Interviewer: The target is chorismate mutase from Alphaproteobacteria.

Target sequence: MADVRQGVDALDRALVLMLAERQRYMDAAARIKQNRDAVRDNARVEDVVAKVKAAAREVGLSEEIAEPVWRTLIEQCIAYEFTVWDRLRSGS

Starting binder: SAEEDLAELVRRTYRLLKRFGFSDSKARTILEWFVDDFLDDIKGSQSDEELAEIKRSAMRLIDELFSQ

A model of the two together, with the target as the first chain:
């Protein structure tokens, strides 16, 4: 039991590192998108979810796990991207 | 520029994937997915010609990184 938990903790730390890199893509996107409305694109959200579900099938990750996790992640990253976008353009 | 921003992101992501010990084949696949996703995200802010150039530059960089 302890060995399994220790392995899961290490995987969660690796996931955090990957998510931090994903966050850097949001920083870059906020610099590039000149229109605030470009930050949220709901059609793109659905496309990303579809791609994630296809990737999940390929590697044996349950789509029932992947979809709600990625929908939550995407929403939080969009919210973060808005904060960066607004900060970079304060008073404009 | 978008090209410079993406190049930095590609290098950072590459280093992380190497740290995790992914096979070159799997690491390249993941990195290309990040590039495609990023280009799709910014496509409304770039012309089709700019997107094509940014993608070409990113793919050349990826090729260089995996040739080391």
């Amino acid at each position: 039991m302890a060995d399994v938990r220790q392995g899961v903790d290490a995987l969660d730390r690796a996931l955090v590192l990957m998510l931090a890199e994903r966050q850097r893509y949001m920083d870059a996107a906020a610099r590039i998108k000149q229109n605030r409305d470009a930050v949220r694109d709901n059609a793109r959200v659905e496309d990303v979810v579809a791609k994630v579900k296809a990737a999940a099938r390929e590697v044996g990750l349950s789509e029932e796990i992947a979809e709600p996790v990625w929908r939550t992640l995407i929403e939080q990253c969009i919210a973060y991207e808005f904060t960066v976008w607004d900060r970079l353009r304060s008073g404009s | 520029s978008a090209e410079e921003d993406l190049a930095e992101l590609v290098r950072r992501t590459y280093r992380l994937l190497k740290r995790f010990g992914f096979s070159d084949s799997k690491a390249r696949t993941i990195l290309e997915w990040f590039v495609d996703d990023f280009l799709d995200d910014i496509k409304g802010s770039q012309s089709d010609e700019e997107l094509a150039e940014i993608k070409r530059s990113a793919m050349r960089l990826i090729d260089e990184l995996f040739s080391q």

Designer: All structures and binding effects here are computed predictions, not measurements.

Interviewer: The first candidate is p.Asp5Glu/p.Gln46Leu. Asp5, in the binder's first helix, touches target Ala28 and forms a salt bridge with Arg31, while binder loop residue Gln46 grazes target Ile32. Is complex formation favoured or disfavoured?

Designer: Favoured, by prediction, so this becomes the parent, the design that further edits build on. Glu5 keeps both contacts and also rests against target Arg31 and Ile32, while Leu46 makes no lasting contact. Glutamate's reach may help, but neither edit can be credited alone.

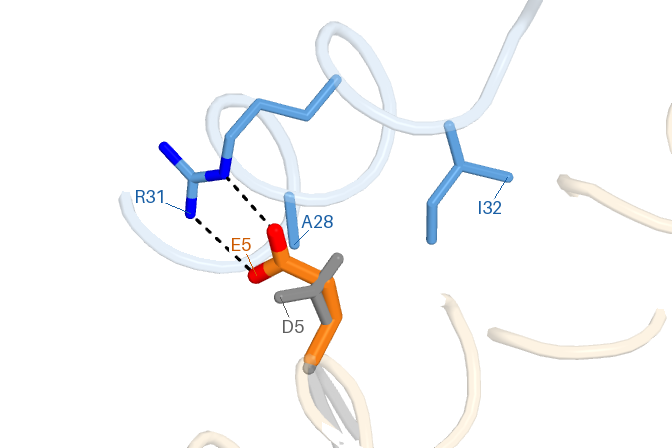
The p.Asp5Glu edit beside target Ala28, Arg31 and Ile32, with the old side chain gray, the new one orange and target residues blue. These views use one predicted model apiece and draw its polar contacts as dashes; the text goes by what most predictions agree on, which may be fewer bonds.

Interviewer: Take p.Arg12Glu/p.Phe38Val. Binder Arg12 pairs with target Glu21 near the like-charged Arg24. Phe38, in the binder's second helix, covers target Tyr25, Ala28, Ala29 and Ile32. Gain, loss or neutral?

Designer: A predicted loss. Glu12 pairs with target Arg24 but sits near Glu21, exchanging one repulsion for another. Val38 reaches only target Tyr25. Lost hydrophobic coverage is a plausible cause, though the edits aren't separated.

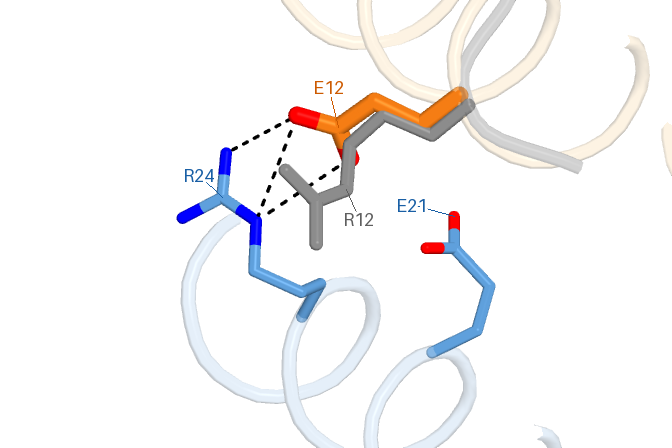
The p.Arg12Glu edit with target Glu21 and Arg24.

Interviewer: In p.Glu5Arg/p.Phe20Tyr, the binder's partner for target Arg31 changes, as does first-helix Phe20, which lies against target Ala14, Leu17 and Met18. Is affinity intact?

Designer: No, predicted affinity drops. Arg5 brings positive charge beside target Arg31, and Tyr20 touches only target Leu17. Either the repulsion or a hydroxyl on a nonpolar patch could be responsible.

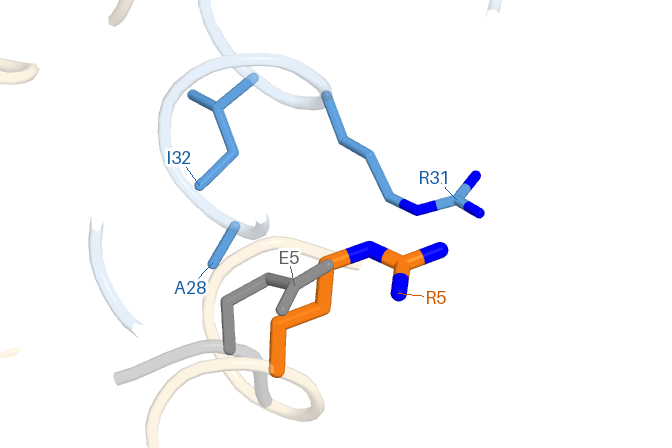
The p.Glu5Arg edit with target Ala28, Arg31 and Ile32.

Interviewer: Consider p.Glu5Asp/p.Leu16Arg. It shortens the acid facing target Arg31 and replaces a first-helix leucine touching target Leu17, Met18 and Glu21. Is it worth pursuing?

Designer: Not for binding, which is predicted to stay about the same. Arg16 keeps those neighbours and adds a salt bridge to target Glu21. Asp5 keeps its own bridge but packs less. The effects might cancel, or both be small.

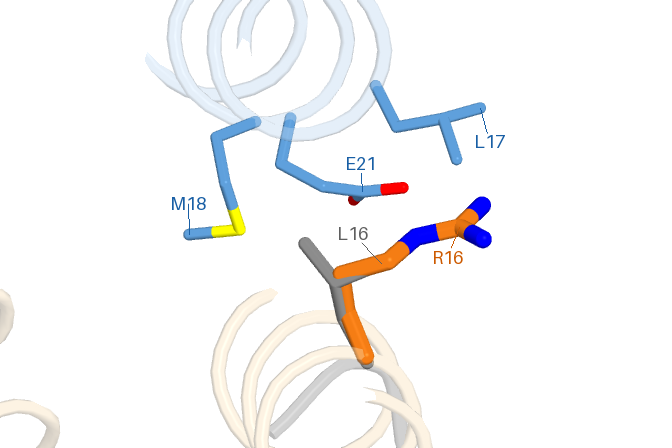
The p.Leu16Arg edit with target Leu17, Met18 and Glu21.

Interviewer: What's the verdict on p.Leu16Arg alone, against those same three target residues?

Designer: Neutral, with modelled binding essentially unchanged. The bridge to target Glu21 forms again, perhaps only repaying the cost of pulling water off the charges. This suggests that shortening Glu5 also matters little.

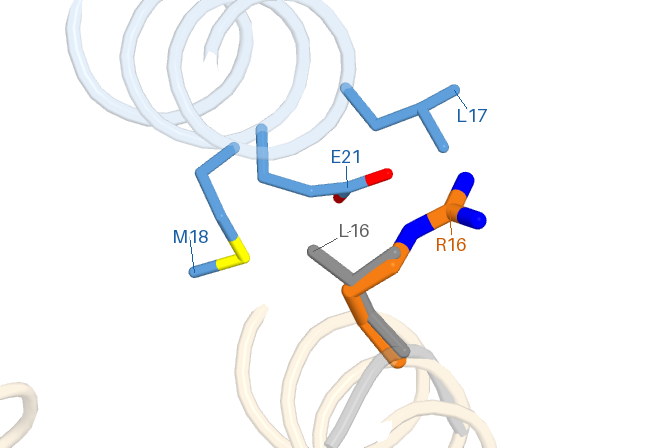
The lone p.Leu16Arg edit with target Leu17, Met18 and Glu21.

Interviewer: Binder Glu5 touches target Ala28, Arg31 and Ile32. Good or bad for binding: p.Glu5Tyr?

Designer: Neither, in the prediction. Tyr5 gives up the salt bridge but lies against target Arg31 and Ile32, so ring packing may substitute for charge pairing.

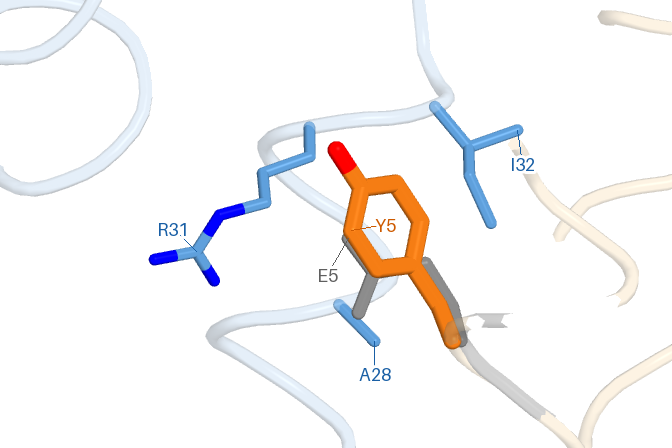
The p.Glu5Tyr edit with target Ala28, Arg31 and Ile32.

Interviewer: Next is p.Phe20Leu/p.Ile42Trp. Binder Phe20 meets target Ala14, Leu17 and Met18, and Ile42, in the binder's second helix, meets target Ala29 and Ile32. Does this favour or disfavour the complex?

Designer: It is predicted to disfavour it strongly. No reliable bound arrangement emerges, so there are no new contacts to interpret. Tryptophan may be too bulky there, but either edit could contribute.

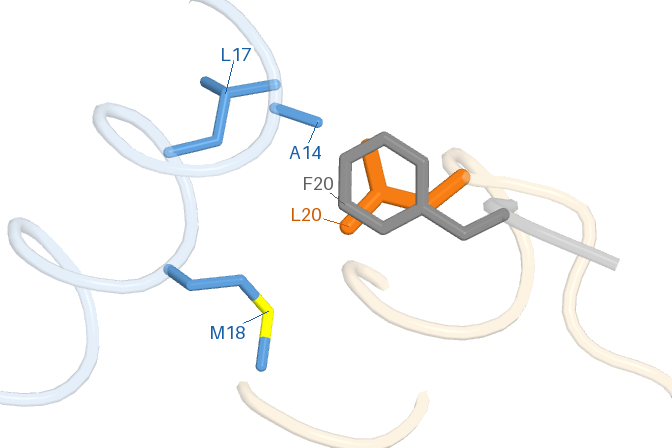
The p.Phe20Leu edit with target Ala14, Leu17 and Met18.

Interviewer: How would you label p.Ile42His, which replaces only that isoleucine beside target Ala29 and Ile32: gain, loss or neutral?

Designer: A large predicted loss, again without a dependable placement of the binder. This single edit marks position 42 as sensitive. A polar ring probably suits that nonpolar surface poorly.

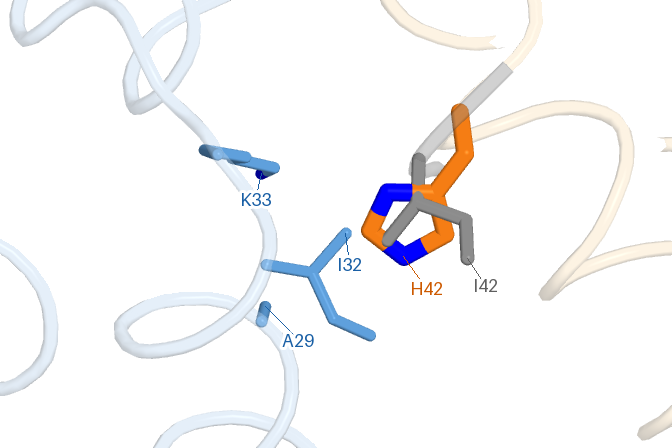
The p.Ile42His edit with target Ala29, Ile32 and Lys33.

Interviewer: Next door, binder Asp41 forms salt bridges with target Lys33 and Arg44, close to the like-charged Glu81. Does p.Asp41Tyr leave affinity intact?

Designer: No, computed affinity falls. Tyr41 touches target Met26, Ala29, Lys33, Arg44 and Glu81, and hydrogen-bonds to Lys33, Glu81 and the Val39 backbone. All that apparently fails to replace a negative charge between positive partners.

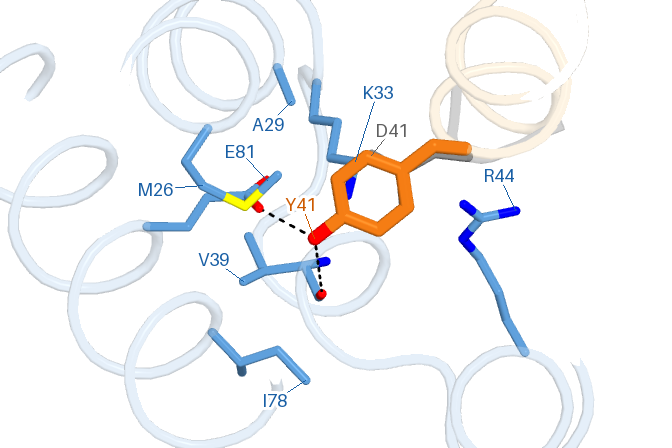
The p.Asp41Tyr edit with target Met26, Ala29, Lys33, Val39, Arg44, Ile78 and Glu81.

Interviewer: Binder Phe20 sits on target Ala14, Leu17 and Met18. Is p.Phe20Met worth pursuing?

Designer: Yes, it is predicted to bind better and becomes the parent. Met20 touches only target Met18, but binder Thr13 gains packing and hydrogen bonds with target Glu21. A flexible side chain may let the helix settle more comfortably.

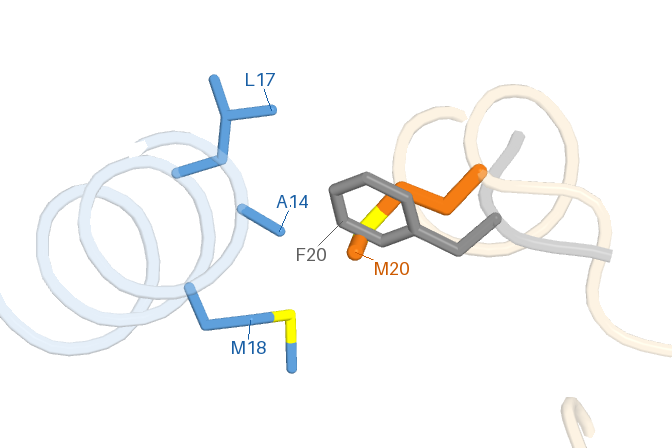
The p.Phe20Met edit with target Ala14, Leu17 and Met18.

Interviewer: Binder Phe38 spans target Tyr25, Ala28, Ala29 and Ile32. What's the verdict on p.Phe38Trp?

Designer: Neutral for predicted binding, so the parent stays. Trp38 covers the same residues and adds a hydrogen bond to the backbone of target Tyr25. Phenylalanine seems to supply enough coverage already.

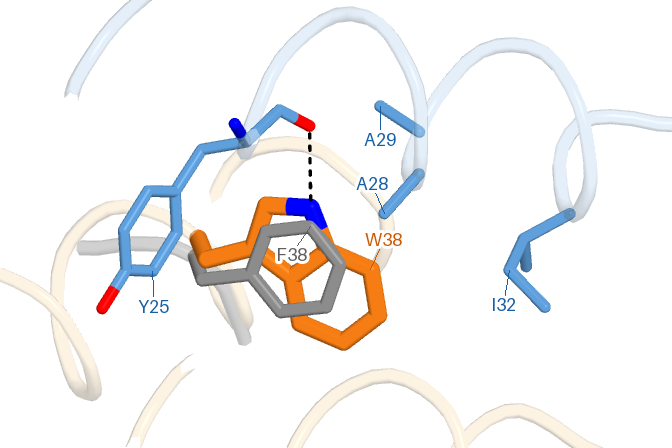
The p.Phe38Trp edit with target Tyr25, Ala28, Ala29 and Ile32.

Interviewer: Phe34, in the binder's second helix, contacts target Met18 and Tyr25. Is p.Phe34Ala good or bad for binding?

Designer: Good, by prediction, and this is the new parent. Ala34 still touches target Tyr25 but loses Met18. The contacts don't explain the gain, though removing the ring might relieve crowding.

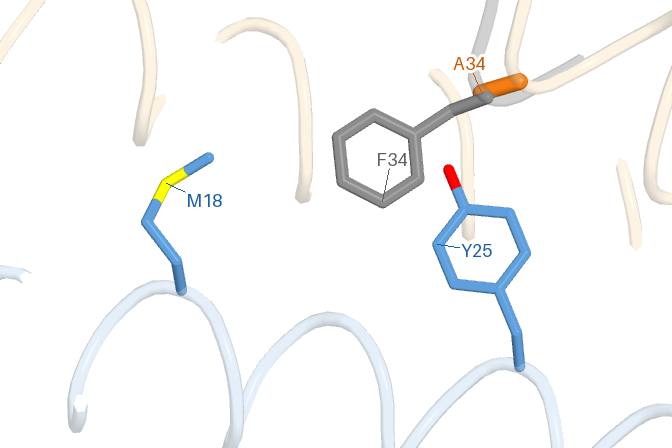
The p.Phe34Ala edit with target Met18 and Tyr25.

Interviewer: In this parent, Glu5 still meets target Ala28, Arg31 and Ile32. Is complex formation now favoured or disfavoured by p.Glu5Tyr?

Designer: Neither, as modelled. Tyr5 again leans on target Arg31 and Ile32, and binder Leu46 now reaches that isoleucine too. The salt bridge once more looks replaceable.

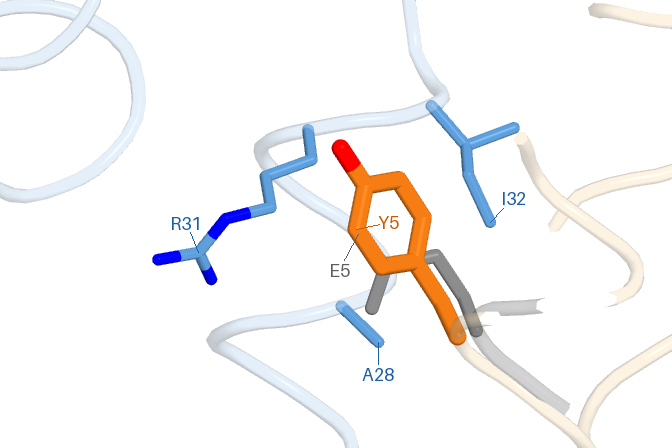
The p.Glu5Tyr edit beside target Ala28, Arg31 and Ile32.

Interviewer: Asp40, in the binder's second helix, pairs with target Arg44 near the like-charged Asp47. Is p.Asp40Gly a gain, a loss or neutral?

Designer: Neutral in the prediction. Gly40 hardly reaches target Arg44, and binder Asp41 also loses its bridge to that arginine. Relief from repulsion by target Asp47 may offset those losses.

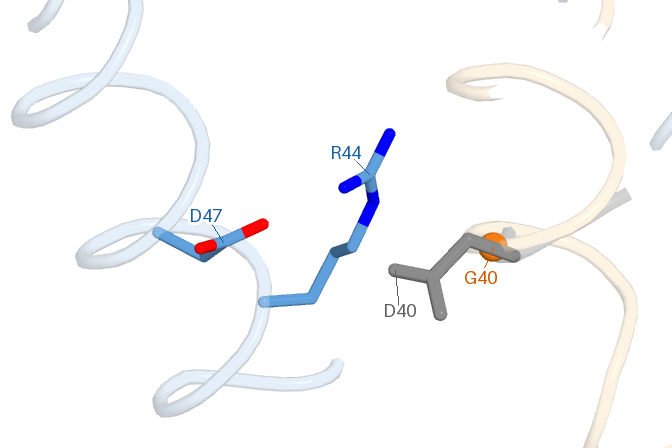
The p.Asp40Gly edit with target Arg44 and Asp47.

Interviewer: Binder Leu16 rests on target Leu17, Met18 and Glu21. Does affinity survive p.Leu16Val?

Designer: Yes, expected affinity is intact. Val16 reaches only target Glu21, and binder Thr13 loses its hydrogen bonds to that glutamate. Position 16 appears tolerant, and those bonds may not explain the benefit of Met20.

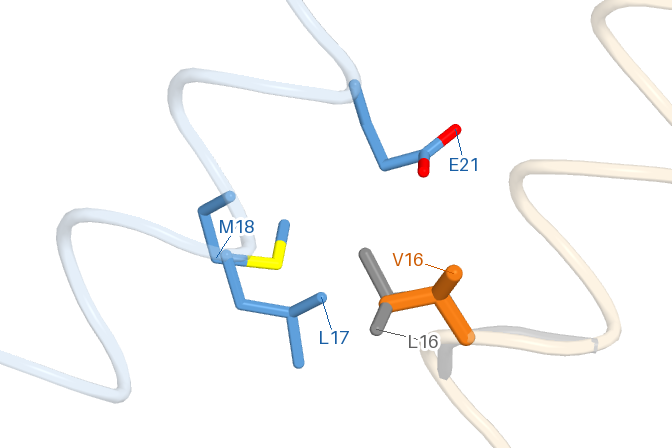
The p.Leu16Val edit with target Leu17, Met18 and Glu21.

Interviewer: Then p.Asp40Glu lengthens the binder acid that pairs with target Arg44 near Asp47. Is that worth pursuing?

Designer: Not for binding, which is computed to be about level. Glu40 lies against target Arg44 with neither the salt bridge nor the nearby like charge, possibly another even trade.

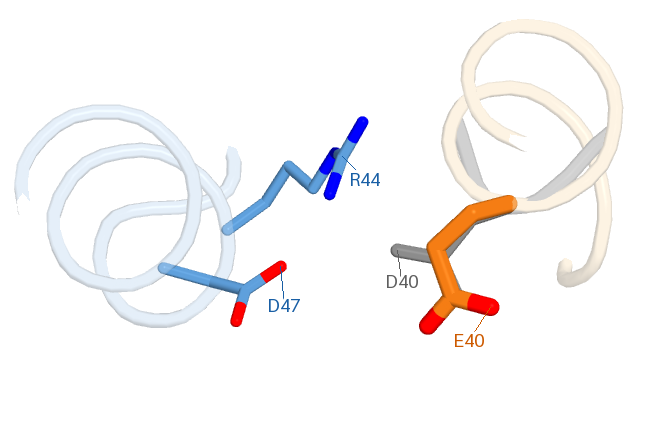
The p.Asp40Glu edit with target Arg44 and Asp47.

Interviewer: Which candidate is best overall?

Designer: The one carrying p.Asp5Glu/p.Phe20Met/p.Phe34Ala/p.Gln46Leu. It is predicted to bind far better than the start, with a confidently modelled interface.

Final sequence: SAEEELAELVRRTYRLLKRMGFSDSKARTILEWAVDDFLDDIKGSLSDEELAEIKRSAMRLIDELFSQ

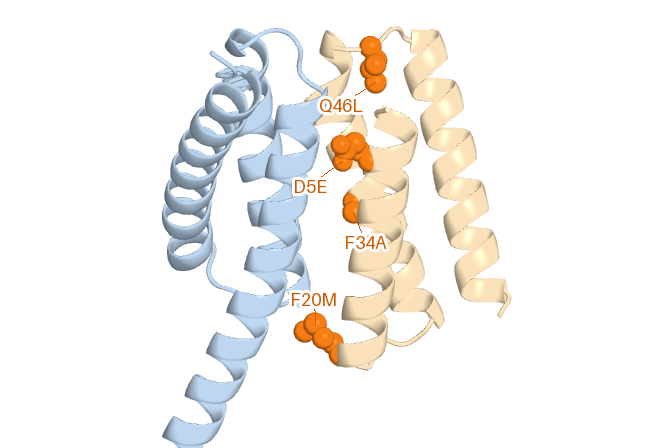
The whole final complex, with the target pale blue, the binder pale orange and side chains that differ from the start as orange spheres.

Interviewer: What does this target want from a binder?

Designer: The predictions favour nonpolar coverage of target Tyr25, Ala28, Ala29 and Ile32, supplied by an aromatic ring at binder position 38 and isoleucine at 42. They also favour aspartate at 41, facing target Lys33 and Arg44. Binder Leu9, Arg12, Thr13 and Asp37 add packing and polar contacts, though none is varied alone.

Less bulk can help: methionine at binder position 20 and alanine at 34 are both preferred to phenylalanine. Position 5 accepts an acid or tyrosine, and 16 and 40 tolerate several side chains.

The predictions argue against histidine at 42 and tyrosine at 41. Less certainly, because the edits come in pairs, they discourage tryptophan at 42, valine at 38, and charge reversal at 5 or 12. Across this surface, they favour matching shape and charge over simply adding contacts.